The starting design was a 113-residue nanobody modelled against the helices of a TraR/DksA family transcriptional regulator from Microbacteriaceae. The structures and binding effects described here, however plausible, were computed rather than measured.

Target sequence: MTTLPTPAPIDVTDDDDELTGFRRQLEEQLREREAFIADLDPRAAPHIDLVAWSSTQSALQVVAQINAALLRIDAGTFGTCSRCAGPIAPARLEIIPYADTCVPCHTDGTS

Starting nanobody: DVQLQASGGGSVQAGGSLRLSCVASQNVSNFPVMGWYRQVPGSQRERVALIGYLSTYYAGSVEGRFTISRDNAKNSIYLQMNNLKPEDSAVYYCRAFSYEAYWGQGTQVTVSS

Backbone model:
């Protein structure tokens, strides 16, 4: 009877740890923005409360971007620019984890 | 221009279950938040449940009995209603959150004691 294999100490690559961190950050931001949208729901019409409506529209856009970033983590393309296929700078992802373009491609006015 | 088609209503005795469906004319992933509302004649529509990409929200009166879900492959959201009570009788509407509020046609739920 073989014993259960002792898993090697987690040989977690740095990439796996970083992706777990980014996923957690994205999910936290998603929960916060979805809660914000739910809280504003009764007021969010342009003829009732333009600020609440605009805030809801902005939050809906970001929620979609966050979801797309989570899908990129699942697909293994997180951190790769959608325009040039080069890396997105880590400093950019630390501030905007749902960014899908590198700074040069973003500032090129096409992203 | 979004069309929402709600279905699955009907009559059921107290304690029973029903499952409402809402099919969207566009990919439901285009609507980060969708939900179910209900209306009893003479009252305003009340929120029953909302679903985002990650989070769900329920009215206190239905929490634990109702479950909202989303199926992107079928462009649908659902409301599973268990342990139904006469107080749950209403016309149920689905809603999609976007630039304008999109509402489906209602589906009647009637719960007999």
């Amino acid at each position: 009877m073989t014993t259960l294999p002792t898993p090697a100490p987690i040989d977690v690559t740095d990439d796996d740890d970083e992706l777990t961190g980014f996923r957690r950050q994205l999910e936290e931001q998603l929960r916060e923005r979805e809660a914000f949208i739910a809280d504003l729901d009764p007021r969010a019409a342009p003829h009732i409360d333009l600020v609440a409506w605009s805030s809801t529209q902005s939050a809906l856009q970001v929620v979609a971007q966050i979801n797309a970033a989570l899908l990129r983590i699942d697909a293994g393309t997180f951190g790769t620019c959608s325009r040039c296929a080069g890396p997105i700078a880590p400093a950019r992802l630390e501030i905007i984890p749902y960014a899908d373009t590198c700074v040069p491609c973003h500032t090129d006015g096409t992203s | 221009d979004v069309q929402l088609q709600a279905s699955g209503g009907g009559s059921v005795q107290a304690g029973g279950s029903l499952r409402l469906s809402c099919v969207a004319s566009q990919n439901v992933s285009n609507f980060p938040v969708m939900g179910w509302y209900r209306q009893v004649p003479g009252s305003q529509r009340e929120r029953v449940a909302l679903i985002g990409y990650l989070s769900t929200y329920y009215a206190g009166s239905v929490e634990g009995r109702f479950t909202i879900s989303r199926d992107n492959a079928k462009n649908s959201i659902y409301l599973q209603m268990n342990n139904l009570k006469p107080e749950d009788s209403a016309v149920y509407y689905c809603r999609a959150f976007s630039y304008e509020a999109y509402w489906g046609q209602g589906t009647q739920v009637t719960v007999s004691s």

Residues are numbered sequentially along each chain, not by an antibody scheme. In the binder's CDR2, Y53, L54 and S55 hydrogen-bonded to target E34, while L50 and Y57 lay against target A38. Binder Y37, R47 and R95 gathered around a second acid, target D41. In CDR1, P32 rested on target L60 and V63, and V33 on target I37. From CDR3, F97 reached target D41 and L60, and the S98 backbone bonded to target Q57.

Compared with the starting design, the variant carrying P32Y, Y53T and R95Y showed a predicted loss of affinity. The binder shifted, with Y32 lying on target A64 and N67 instead of L60 and V63. T53 gave up target V63 but hydrogen-bonded to N67, and neutral Y95 could not keep the salt bridge to target D41. Any of these could have contributed.

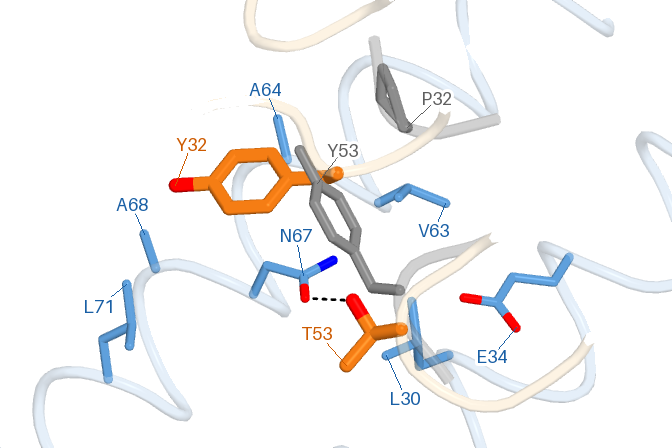
Y53T and P32Y, with old side chains gray and new ones orange, beside target residues in blue, including V63, A64 and N67. The close-ups each come from a single predicted structure, whose polar contacts are dashed; the discussion ignores those that don't recur across predictions.

With L54E and S98L, the binder was predicted to bind far less tightly. No reliable pose emerged. L54 had touched target E27, L30 and R31, so glutamate may have sacrificed nonpolar packing and brought negative charge near target E27 and E34. S98 had bonded through its backbone, leaving its substitution harder to interpret.

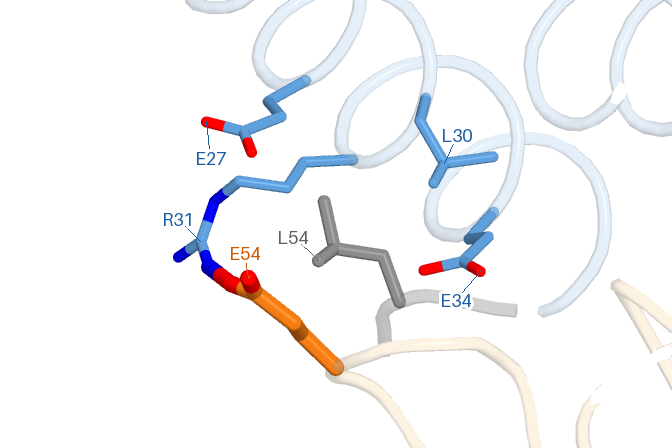
L54E beside target E27, L30, R31 and E34.

L50K with Y99F gave what was expected to be a much poorer binder than the start. It could not be placed with confidence. Lysine put a charge where leucine had covered the methyl group of target A38, a plausible penalty. Y99 had only grazed target W53 and Q57, though its substitution may also have mattered.

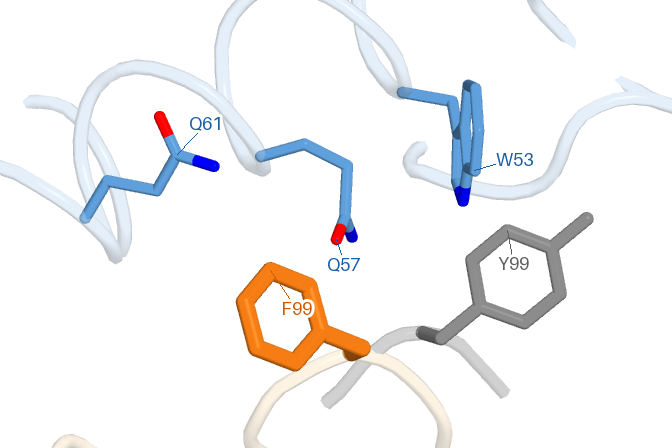
Y99F near target W53, Q57 and Q61.

Relative to the start, Y53P, R95Y and S98G brought a large loss of computed affinity, and the pose became uncertain. Proline has no amide hydrogen and restricts the backbone, which might have disturbed the loop holding target E34. The variant also lacked an arginine that had paired with target D41, and glycine may have loosened CDR3.

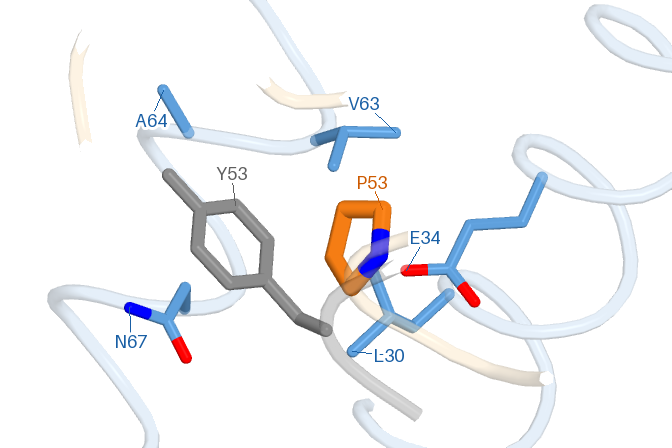
Y53P laid onto the earlier design's pose, near target L30, E34, V63 and N67.

With V33L and S55R, modelled binding was weaker. L33 touched target I37 much as valine had. R55, however, lost serine's hydrogen bonds to target E34 and sat against the like-charged target R31. The neighbouring L54 backbone also released E34, although binder Y57 gained a bond to it. Repulsion and a disrupted polar network were plausible causes.

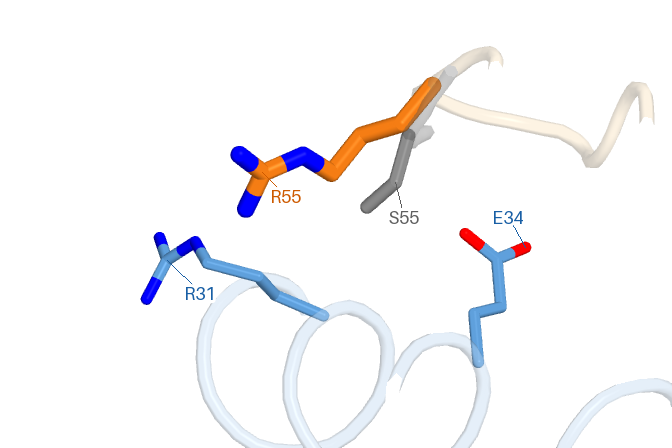
S55R with target R31 and E34.

Y53T with F97R made a far poorer predicted binder than the start. There was no dependable pose to examine. Y53 had lain on target L30, V63 and N67, and F97 on target D41 and L60, so removing both rings may have cost too much packing.

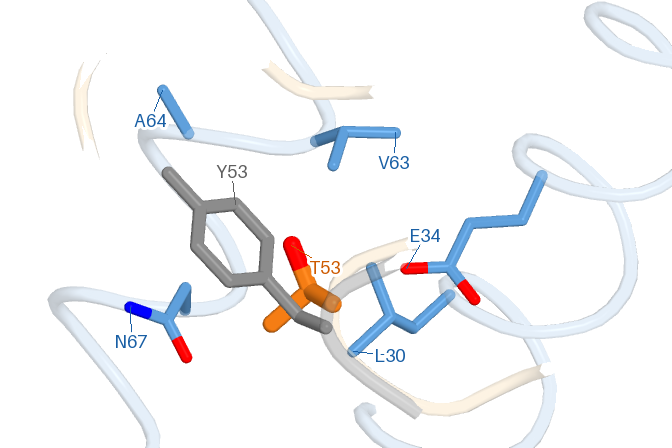
Y53T superimposed on the earlier design's pose, with target L30, E34, V63 and N67.

Against the starting design, the binder carrying V33F showed a gain in predicted affinity. Valine had reached only target I37, whereas phenylalanine also met E34 and L60. The larger ring apparently bridged the two helical stretches of the site. This variant became the best design so far.

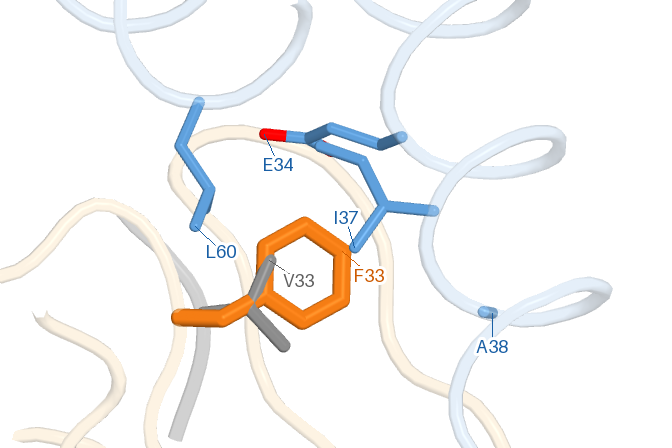
V33F among target E34, I37, A38 and L60.

With L50A and R95Y added to that design, the binder was expected to bind less tightly. Alanine no longer reached target A38, and Y95 rested on target P42 in place of the salt bridge to D41. Binder F97 also lost touch with D41. The effects of lost packing and lost charge could not be separated.

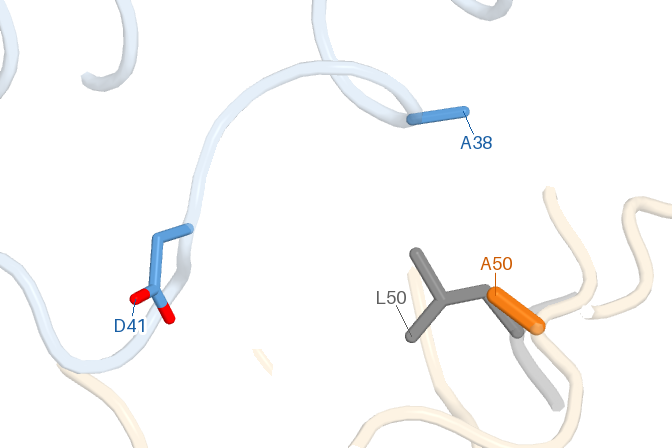
L50A near target A38 and D41.

Y53T alone gave a poorer predicted binder than the best design so far. Threonine kept the backbone bond to target E34, touched L30 and gained a hydrogen bond to N67, but lost tyrosine's contact with V63. Binder Y99 also left target W53. Here the new hydrogen bond seemingly did not repay the lost aromatic packing.

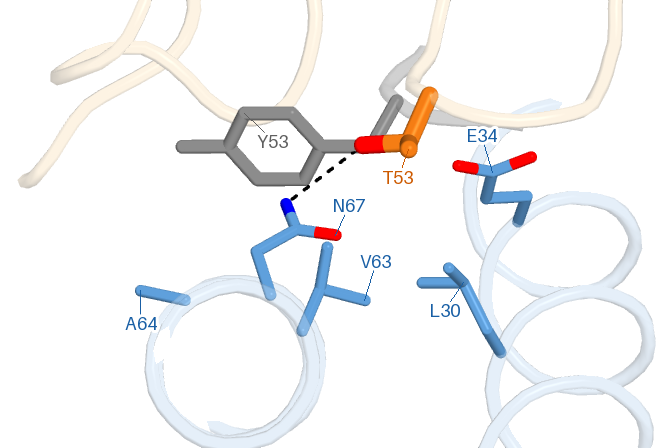
Y53T beside target L30, E34, V63 and N67.

Compared with the V33F design, the variant carrying P32L, Y57F and Y99L gained computed affinity. L32 kept target L60 and V63 and added A64. F57 still covered target E34, A35 and A38, despite losing the hydrogen bond to the A35 backbone. L99 traded target W53 for Q57 and Q61, bonding to Q57 through its backbone. Meanwhile binder Y53 moved from target V63 to L70. Better nonpolar fit may explain the gain, but no substitution was isolated, and all three were carried forward.

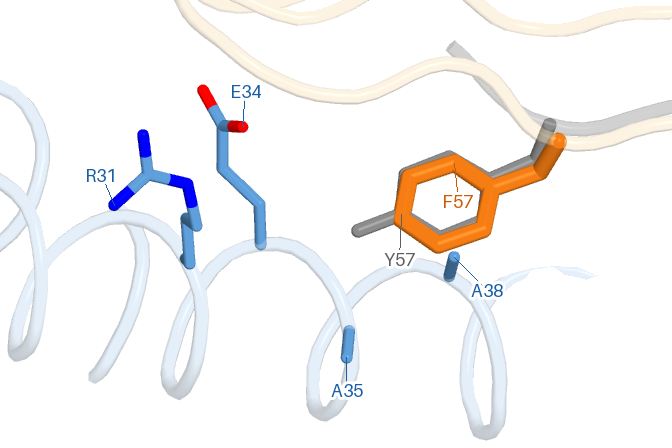
Y57F with target R31, E34, A35 and A38.

With the reversion F33V, the binder was predicted to bind much less tightly. Valine again reached only target I37. The binder shifted, and its Y37, R47 and R95 all lost their polar links to target D41. This suggested that the ring helped seat this design as well as supplying contacts of its own.

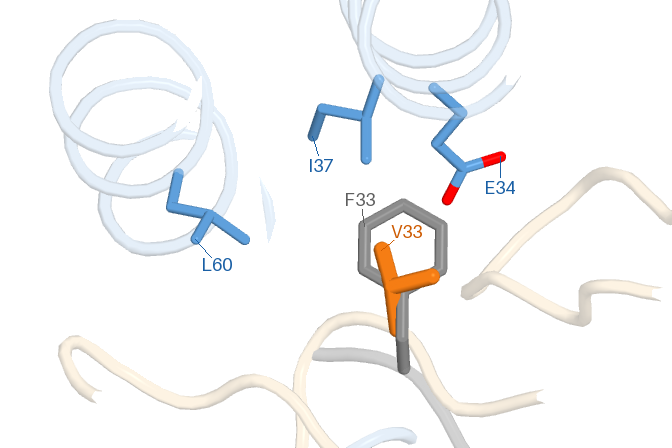
F33V beside target E34, I37 and L60.

F33M with R95Y was predicted to be about on par with the best design so far, and was not kept. Methionine lay on target E34, I37 and A38, while Y95 made no lasting contact. The pose shifted and the polar links to target D41 disappeared, but binder L32 gained target I37 and binder Y37 gained target P42. The D41 network therefore seemed dispensable in this pose, perhaps because other packing compensated.

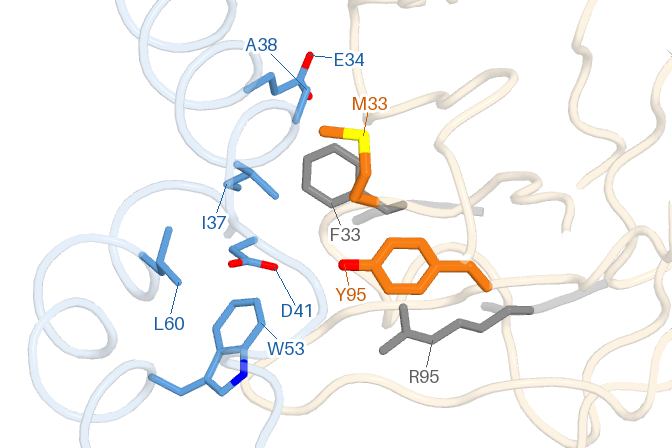
F33M and R95Y with target E34, I37, A38, D41 and L60.

Against the best design so far, F57L with L99Y showed a large drop in predicted affinity. L57 merely brushed target A38, where the ring had spanned E34, A35 and A38. Y99 kept target Q61 but lost both packing and the backbone bond at target Q57. A flat ring probably suited the alanine patch better than branched leucine, though either substitution could have driven the loss.

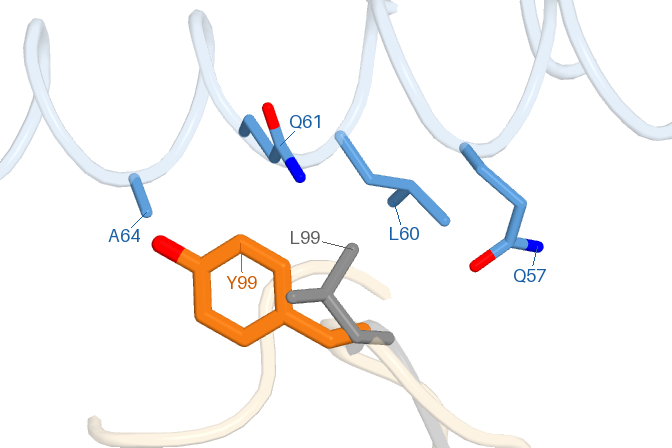
L99Y near target Q57, L60, Q61 and A64.

With V28I and Y53T, modelled binding became tighter, and both substitutions were kept. Binder position 28 made no stable target contact before or after. T53 retained target L30 and the backbone bond to E34, exchanging packing on N67 and L70 for a hydrogen bond to N67. Threonine had been unfavourable earlier, but by now tyrosine had already left target V63, so it may have been cheaper to replace. An indirect effect of I28 was also possible, and the contacts did not decide between these readings.

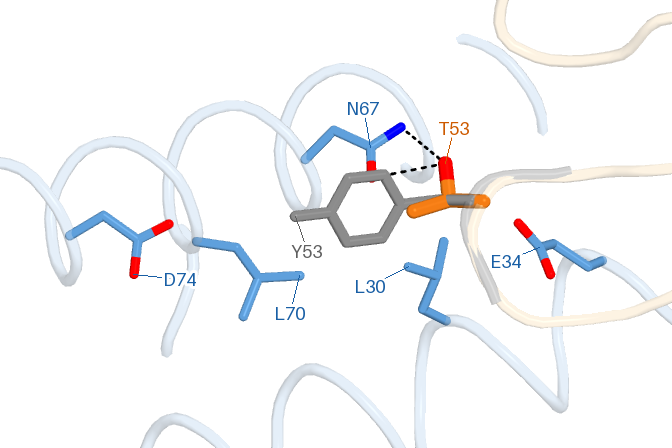
Y53T among target L30, E34, N67 and L70.

S55A, F57L and L99M together gave what was expected to be a far poorer binder than this new best design. The pose moved, and neither A55 nor L57 held a consistent contact, removing hydrogen bonds to target E34 and the cover over A35 and A38. M99 retained target Q61 but lost Q57 and L60. The missing hydroxyl and ring may both have contributed.

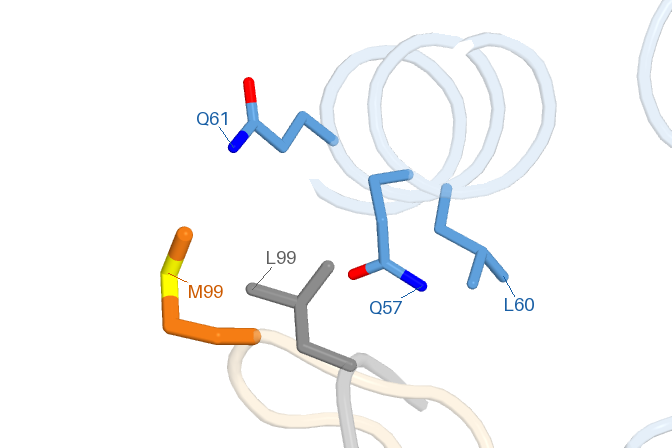
L99M beside target Q57, L60 and Q61.

Compared with the best design so far, the binder carrying S98T showed a large loss of predicted affinity. Serine and threonine both only skimmed target L60, and elsewhere binder R47 lost its packing on target A38. These contacts did not explain so large an effect. Threonine's branching may have altered the loop's preferred shape.

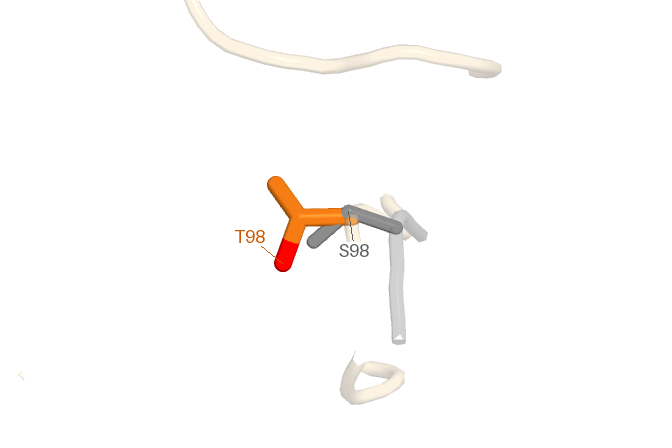
S98T, with no target residue close enough to be drawn.

The best design overall carried V28I, P32L, V33F, Y53T, Y57F and Y99L. It had a confidently modelled interface and was predicted to bind far better than the start.

Final sequence: DVQLQASGGGSVQAGGSLRLSCVASQNISNFLFMGWYRQVPGSQRERVALIGTLSTFYAGSVEGRFTISRDNAKNSIYLQMNNLKPEDSAVYYCRAFSLEAYWGQGTQVTVSS

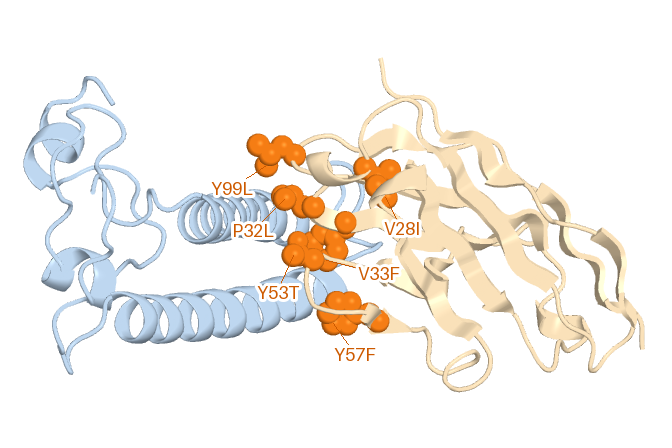
The whole final complex, with the target pale blue, the binder pale orange and side chains that differ from the start as orange spheres.

Taken together, the predictions favoured nonpolar cover over the target's helices and polar partners for its acids. The clearest preference was for a large hydrophobic side chain at binder position 33, where phenylalanine spanned target E34, I37 and L60. Leucines at binder 32 and 99 around target L60, and phenylalanine at binder 57 over target A35 and A38, were favoured as a group. Target E34 was held by the CDR2 backbone and the small hydroxyl side chain of S55, with binder L50 and L54 packing nearby. Binder position 53 could use tyrosine or threonine, depending on the rest of the design. Binder Y37, R47 and R95 served target D41, although one shifted variant did about as well without those bonds.

The predictions disfavoured valine at binder 33 and threonine at 98, each tested alone. On the weaker evidence of combined substitutions, they also argued against charges at binder 50, 54, 55 or 97, proline at 53 and leucine at 57.